Q: A tryptophan sits on a helix of the target, a SLAP domain-containing protein from Kurthia, and an antibody Fv is modelled against it.

Target sequence: MQLQYEKSWDKALASVDRTRIEQLFLHAKKSENFTAIREAVNHQETLLISVLIHNHSEKTLVFDQTSLDYELDGQHIATALFTLPQLKIPPHTSMPWTFLFPKGSYVRCDSYAGGTLSWTNVHQIK

Starting Fv: VH: QVQLKESGPGLVAPSQSLSITCTVSGFSLRIADINWVRQPPGKGLEWLGMITIFEFEFYNSALKSRLSISKDNSKSQVFLKMNSLHTDDTARYYCARFLNNALAYWGQGTTLTVSS VL: DIQMTQSPASLSASVGETVTITCRASGNIGNYLAWYQQKQGKSPQLLVYYATNLADGVPSRFSGSGSGTQYSLKINSLQPEDFGSYYCQHNFTTPYTFGGGTKLEIK

Backbone model:
Amino acid sequence: MQLQYEKSWDKALASVDRTRIEQLFLHAKKSENFTAIREAVNHQETLLISVLIHNHSEKTLVFDQTSLDYELDGQHIATALFTLPQLKIPPHTSMPWTFLFPKGSYVRCDSYAGGTLSWTNVHQIK
Amino acid sequence: QVQLKESGPGLVAPSQSLSITCTVSGFSLRIADINWVRQPPGKGLEWLGMITIFEFEFYNSALKSRLSISKDNSKSQVFLKMNSLHTDDTARYYCARFLNNALAYWGQGTTLTVSS
Amino acid sequence: DIQMTQSPASLSASVGETVTITCRASGNIGNYLAWYQQKQGKSPQLLVYYATNLADGVPSRFSGSGSGTQYSLKINSLQPEDFGSYYCQHNFTTPYTFGGGTKLEIK
């Protein structure tokens, strides 16, 4: 497994965030598809789910009409479709990303920490 | 054309609050860390804080109890709020975009005067 | 917090001379160090990033060097447009502290 950044992220990330992501990468379990970085609700009431995405496969991972679920303590919080043409994750590669769930598309909670992001459907393979 | 422009109240009384808006163009605020820096008249640069692409907020240690940074990606705006103003807060306030391990692009700055 | 000690605080030099400005960090900053130029009445402008890399459009007479806790900005063959203030700043960990500045005056 190797750690990479999408081109725009690689130019924009500060050292504090790189260090945090590197530690998450080093300690990630081999069975994880997503490792949590941050959960937040901004002042437009958008839920931000930032994760390290792990592509364990031999194929490039892409997001084309790809359905993801967010669950917390066994409760379904949100489901959305993502089409992300800029995000292409090589085989055996991890990359950070932030998934957005707009206002009204998620169940309201006091906190979103400790939840799990997962595939709803068969994820896209290059 | 990457551009940042600060706008603020200009003159504020002590003990009141400051709110400055940074309006950006030429780049996506979603993939940008925005920093705030101030410069008192005739003095050096002082880093105030930043909001990251993960929406983590980091602040100057001496000022963190009085500072708040937020952003609105859809309006391409970043906001700096500072409470409990003193005359020592008189300065020119800048927003700047972090890119390639530095503050690569700066706004023109806006002057705040804190006076009775 | 990491403090930046910049020297000299002021410097006077003639056109054509070579000058060096230094910054010392109170802890290792891993080359996460930038240099800025500020002309009077203007916003700061990036000169050097990651200790040694020149920003786009910066003349080659400027150069950054150093590692660990000791860093320098060198200006060869000073030009009239180089007068102003110069600041170092680390961005290794928050807060991103600036040096105290160096005012460069051309004789």

How should I read the results?

A: All structures and outcomes here are computed, and none has been confirmed by experiment. Numbering is sequential along each chain. Antibody residues are marked heavy or light, and unmarked ones, like that tryptophan, Trp9, belong to the target. Each variant is made from the running best and compared with it.

Q: What does heavy D33E+F54H+L99S do? Heavy Asp33 lies near Asp17, heavy Leu99 touches Lys11, and heavy Phe54 in CDR-H2 nestles among Trp9, Leu13, Asp17, Ile21, Ile37 and Ser50.

A: It comes out far behind in the prediction, with no reliable placement on the target. Glutamate preserves the like-charge pairing while two hydrophobic side chains turn polar, so several causes are plausible.

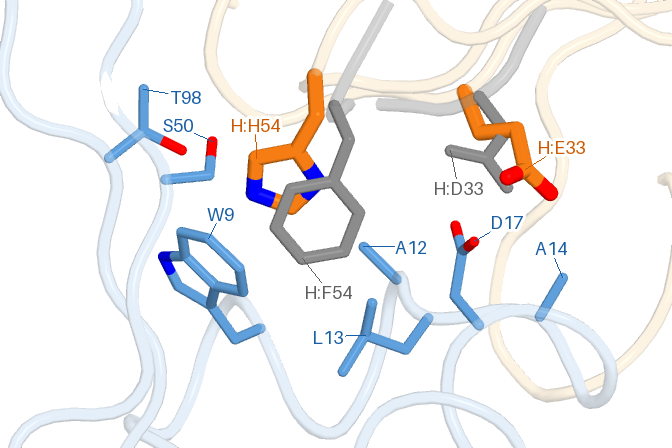
Heavy F54H+D33E is overlaid on the earlier pose near Trp9 and Asp17, with old side chains gray, new ones orange and target residues blue. Only one of the repeated predictions is pictured each time, with dashes for its possible hydrogen bonds; the text counts only contacts that most of the models share.

Q: How about heavy F54W + light Y32I? Heavy Phe54 fills that patch by Trp9, and light Tyr32 in CDR-L1 rests on Ser15.

A: Predicted binding is greatly reduced, and the complex is too uncertain to read. Tryptophan may be too bulky, or the tyrosine ring may be missed.

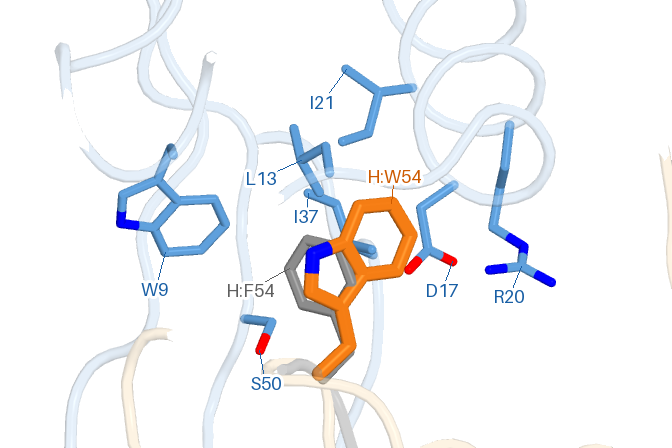
Heavy F54W is overlaid on the earlier pose among Trp9, Leu13 and Ile21.

Q: And heavy I53T+E55D + light T93V? Heavy Ile53 lies against Trp9 and Leu13, heavy Glu55 meets Leu48, and light Thr93 grazes Val16.

A: The predicted effect is strongly negative, leaving no dependable contacts. Smaller side chains in CDR-H2 might cover the hydrophobic surface less well, though no mutation is isolated.

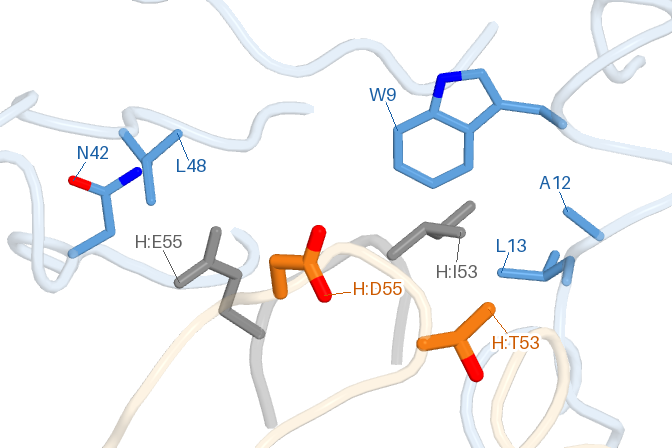
Heavy I53T+E55D appears with Trp9, Leu13 and Leu48.

Q: What of heavy I31V+F54L + light N91Y? Heavy Ile31 touches Ser8 and shares Trp9 with heavy Phe54, while light Asn91 has a backbone hydrogen bond to Ser15.

A: This variant comes out behind in the prediction. Heavy Val31 keeps only Ser8, and heavy Leu54 only Trp9 and Asp17; light Tyr91 retains the backbone bond. Thinner packing probably outweighs new hydrogen bonds from heavy Asp33 to the Ala14 backbone and heavy Thr52 to Asp17.

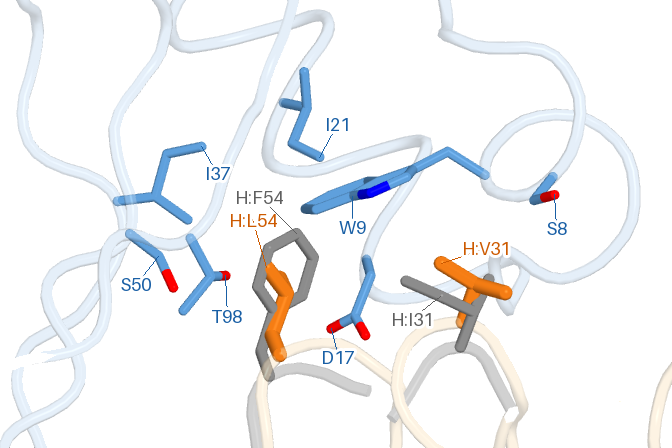
Heavy F54L+I31V is shown beside Ser8, Trp9 and Asp17.

Q: Heavy D33P+I53P replaces the aspartate near Asp17 and the isoleucine on Trp9 and Leu13. What follows?

A: The pair is predicted to be very harmful, and no trustworthy arrangement emerges. Proline restricts the backbone and lacks an amide hydrogen, so either loop could be distorted.

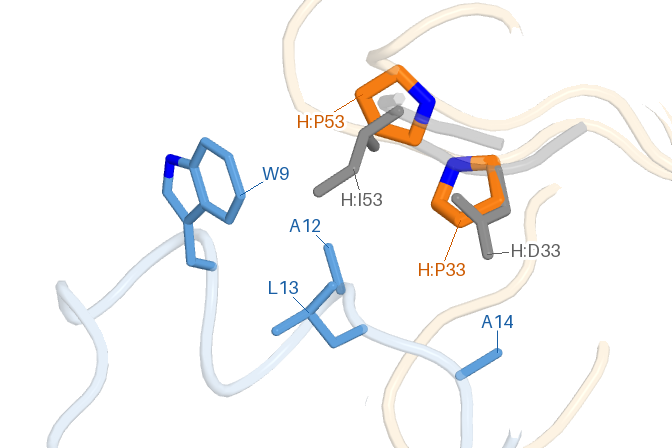
Heavy I53P+D33P is superimposed on the earlier pose by Trp9, Leu13 and Ala14.

Q: What if heavy D33T alone changes that CDR-H1 aspartate near Asp17?

A: The modelled interface improves, and this replaces the starting design as the running best. Heavy Thr33 hydrogen-bonds to the Ala12 backbone, heavy Met50 gains contact with Ala14, and heavy Thr52 touches and hydrogen-bonds to Asp17. A neutral hydroxyl likely relieves repulsion between the two acids while offering a bond of its own.

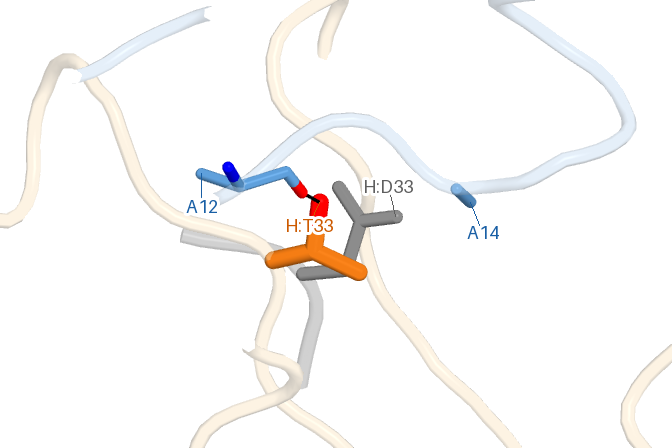
Heavy D33T is drawn with Ala12 and Ala14.

Q: How does heavy I31D+F54H fare? Both old residues touch Trp9, and heavy Phe54 now also has a backbone hydrogen bond to Arg38.

A: Predicted binding is sharply reduced, with the antibody's position unresolved. Charged or polar groups are costly to strip of water, which may make them poor partners for this largely hydrophobic patch.

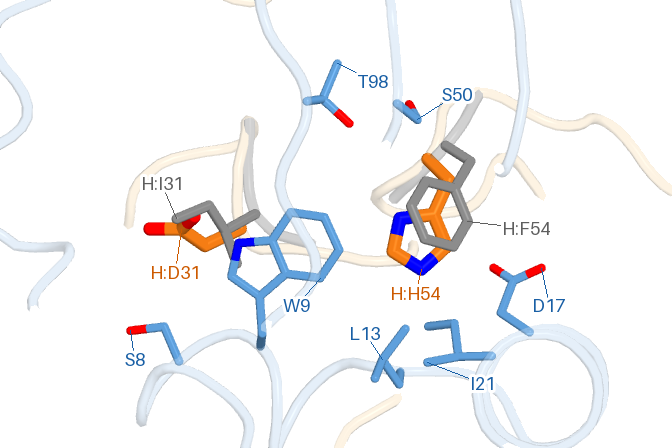
Heavy F54H+I31D is laid over the earlier pose near Ser8, Trp9 and Leu13.

Q: And heavy T52V, at the CDR-H2 threonine bonded to Asp17?

A: The modelled interface deteriorates severely. Heavy Val52 only brushes Ala14 and Asp17, and contacts elsewhere with Leu100, Arg38 and Ala12 disappear. Valine has nearly threonine's shape but no hydroxyl, which suggests the hydrogen bond helps seat the antibody.

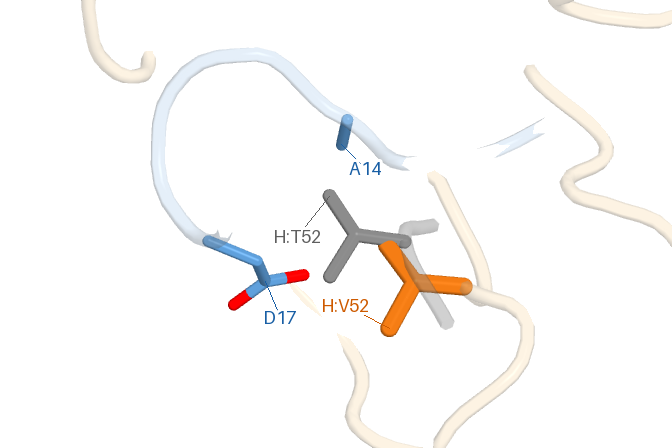
Heavy T52V appears beside Ala14 and Asp17.

Q: In CDR-H3, heavy Leu99 now leans on Lys11 and Ala12. What does heavy L99V do?

A: It comes out ahead in the prediction and joins the running best. Heavy Val99 scarcely reaches Lys11, so the contacts do not explain the gain.

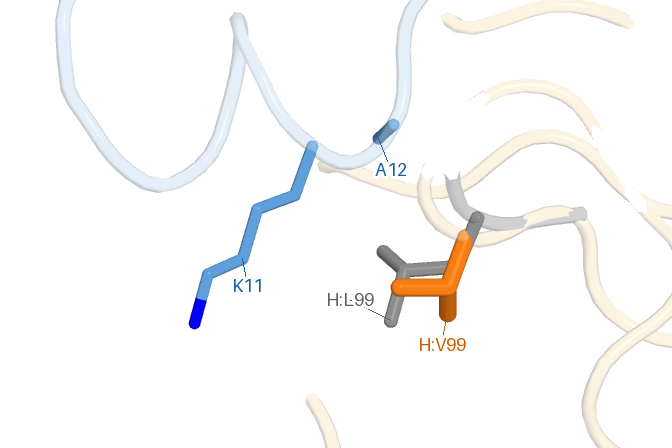
Heavy L99V is shown with Lys11 and Ala12.

Q: Heavy I53F puts a ring where isoleucine meets Trp9 and Leu13. What is the result?

A: The predicted effect is large and negative. Heavy Phe53 holds Trp9 but trades Leu13 for Ala12. Its neighbours gain contacts with Thr98, Ala40 and Leu48, yet heavy Arg30 leaves Leu100, heavy Ile31 leaves Trp9, and heavy Thr52 loses its Asp17 bond. The extra bulk seems to shift the whole fit.

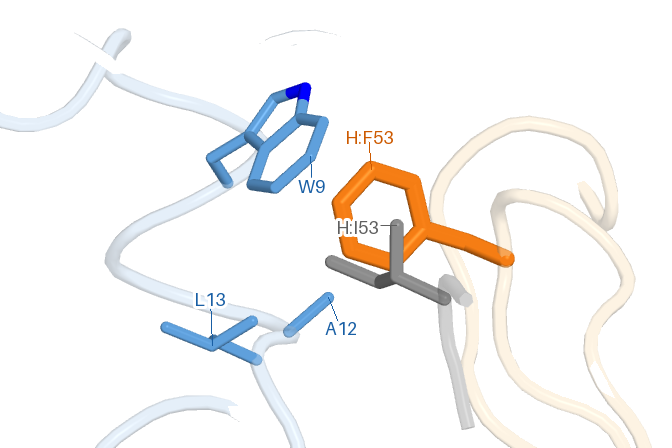
Heavy I53F is drawn against Trp9, Ala12 and Leu13.

Q: What about heavy I53P+F54V+E55H? The first two positions cover Trp9 and Leu13, while heavy Glu55 touches Leu48 and makes a backbone bond to Arg38.

A: It falls far behind in the prediction, without a credible docking. Altering three consecutive residues may reshape CDR-H2, but the blame cannot be divided.

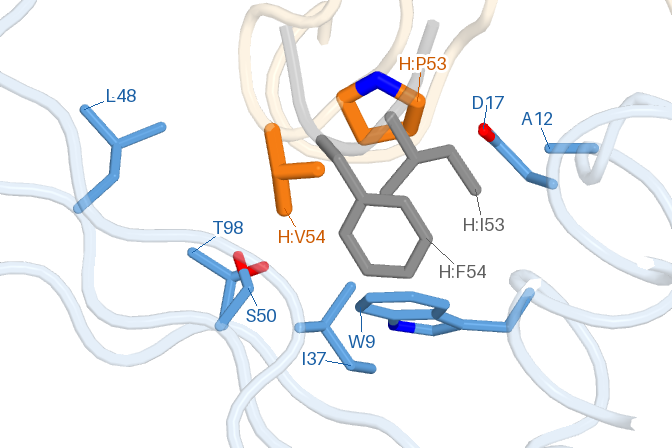
Heavy F54V+I53P is overlaid on the earlier pose near Trp9, Asp17 and Ile37.

Q: And heavy I31N, where isoleucine rests on Ser8 and Trp9?

A: This mutation is predicted to be very harmful. Heavy Asn31 hydrogen-bonds to Ser8 but gives up the packing. Apparently a polar bond cannot replace a hydrophobic side chain here.

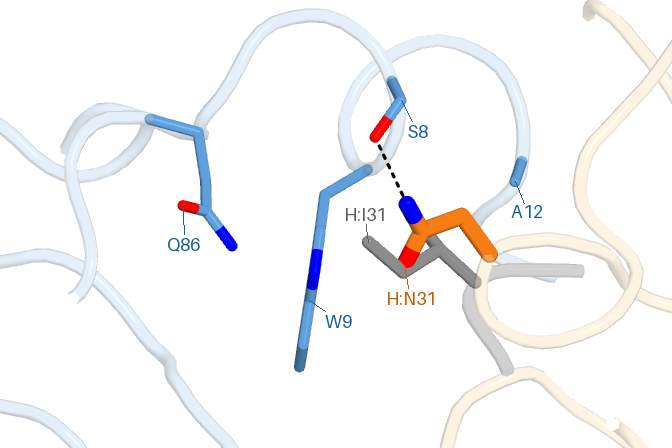
Heavy I31N appears with Ser8, Trp9 and Ala12.

Q: Heavy Ile53 contacts Trp9 and Leu13, and heavy Phe56 lies against Arg38. What happens with heavy I53R+F56L?

A: Predicted binding is much reduced, and the new contacts cannot be established. Arginine probably brings too much length and charge to a snug hydrophobic spot; losing the ring beside Arg38 may contribute.

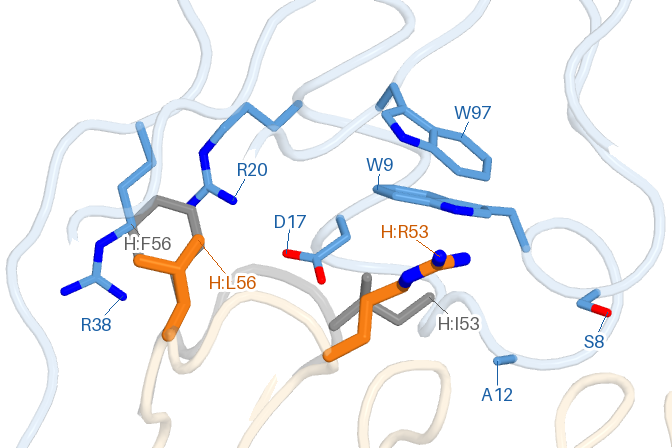
Heavy I53R+F56L is superimposed on the earlier pose by Trp9, Arg20 and Arg38.

Q: How does heavy R30Y + light Y96S do? Heavy Arg30 touches Leu100, and light Tyr96 in CDR-L3 hydrogen-bonds to Ser15.

A: Predicted binding is improved, and both mutations enter the running best. Heavy Tyr30 spans Leu48 and Leu100 and hydrogen-bonds to Asn42, whereas light Ser96 makes no lasting contact. Heavy Glu55 leaves Leu48, heavy Phe54 settles against Arg38, and framework contacts rearrange around His43 and Gln44. Tyrosine plausibly suits two leucines beside an amide, though neither mutation is tested alone.

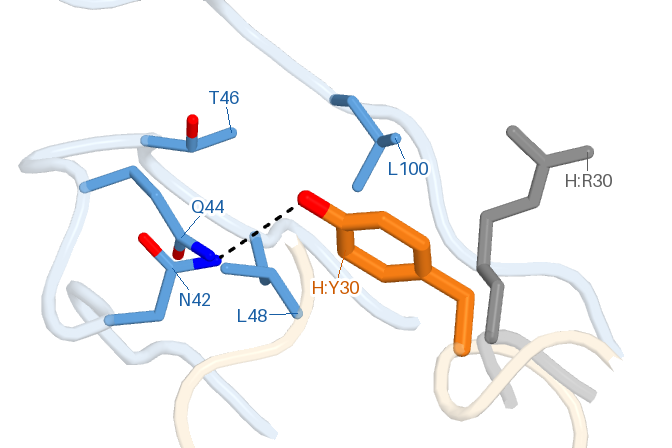
Heavy R30Y is shown among Asn42, Leu48 and Leu100.

Q: What does heavy F54V+F58Y bring? Heavy Phe54 still occupies its broad patch around Trp9, and heavy Phe58 touches Val16.

A: Predicted binding is essentially unchanged, so the running best stays. Heavy Val54 keeps just Trp9, Asp17 and Ile37, and heavy Ile31 slips off Trp9. Heavy Tyr58 retains Val16 and adds packing and a hydrogen bond with Asp17, perhaps offsetting those losses.

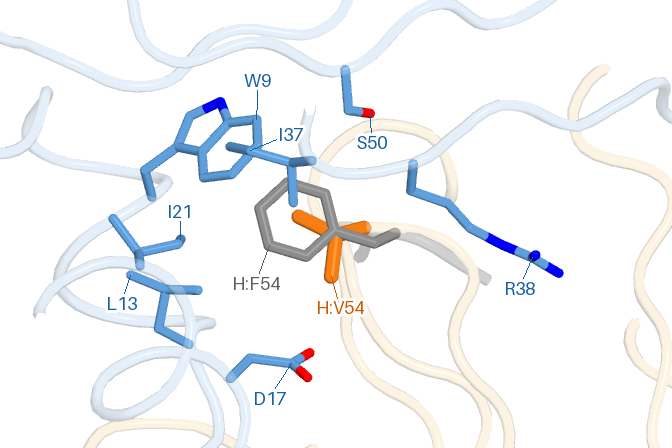
Heavy F54V is drawn with Trp9, Asp17 and Ile37.

Q: And heavy F54L+F58Y+N101Y? It changes the same phenylalanines on Trp9 and Val16, plus a CDR-H3 asparagine that skims Leu13, Ala14 and Ser15.

A: The predicted effect is positive, making this the running best. Heavy Leu54 touches Trp9, Asp17 and Ile37; heavy Tyr58 keeps Val16 and hydrogen-bonds to Asp17 and Arg20; heavy Tyr101 reaches Arg18. Heavy Glu55 also picks up Ala40 and Leu48. The advantage over the previous variant could come from leucine's greater size, the added tyrosine or both.

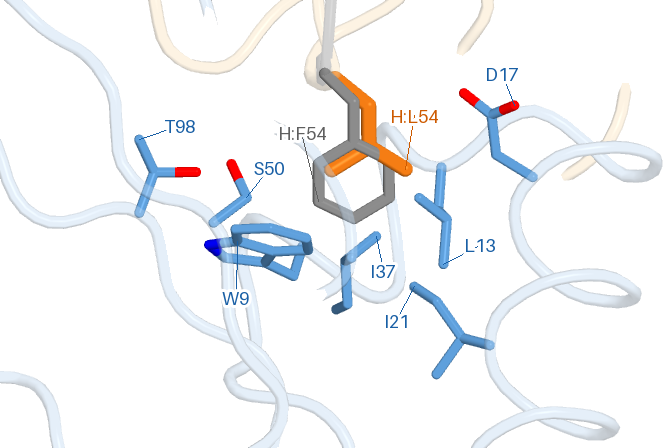
Heavy F54L appears among Trp9, Asp17 and Ile37.

Q: Which design is best overall?

A: The one carrying heavy R30Y+D33T+F54L+F58Y+L99V+N101Y + light Y96S. It comes out far ahead of the start in the prediction, with a confidently modelled interface.

Final Fv: VH: QVQLKESGPGLVAPSQSLSITCTVSGFSLYIATINWVRQPPGKGLEWLGMITILEFEYYNSALKSRLSISKDNSKSQVFLKMNSLHTDDTARYYCARFVNYALAYWGQGTTLTVSS VL: DIQMTQSPASLSASVGETVTITCRASGNIGNYLAWYQQKQGKSPQLLVYYATNLADGVPSRFSGSGSGTQYSLKINSLQPEDFGSYYCQHNFTTPSTFGGGTKLEIK

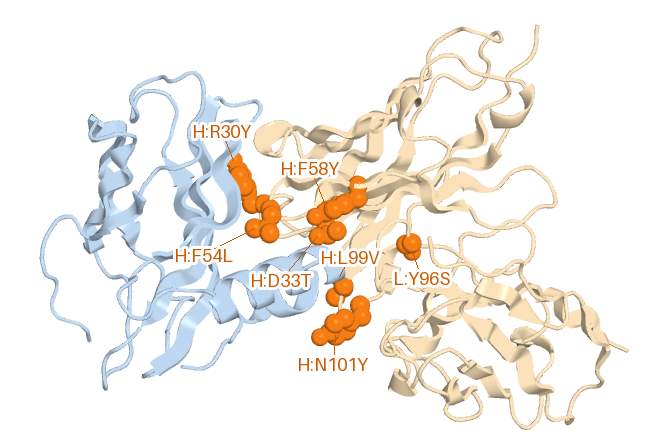
The whole final complex shows the target in pale blue and the binder in pale orange, with side chains that differ from the start as orange spheres.

Q: So what does this target want from a binder?

A: The predictions favor an interface carried mainly by CDR-H1 and CDR-H2, with hydrophobic side chains of moderate size around Trp9: heavy Ile31, heavy Ile53, and leucine or phenylalanine at heavy 54. Around Asp17 they favor neutral hydroxyls, with heavy Thr52 and heavy Tyr58 bonding to it and heavy Thr33 to the nearby backbone. Tyrosines at heavy 30 and 101 extend the contact to Leu48, Asn42 and Arg18, although these, like heavy Tyr58, are supported only in combinations. Valine is preferred to leucine at heavy 99, for no clear reason.

The predictions argue against an acid at heavy 33, a polar residue at heavy 31, removing the hydroxyl at heavy 52, and a bulky ring at heavy 53. Proline at heavy 33 or 53, threonine or arginine at heavy 53, and histidine or tryptophan at heavy 54 also look unpromising, but each appears only alongside other mutations.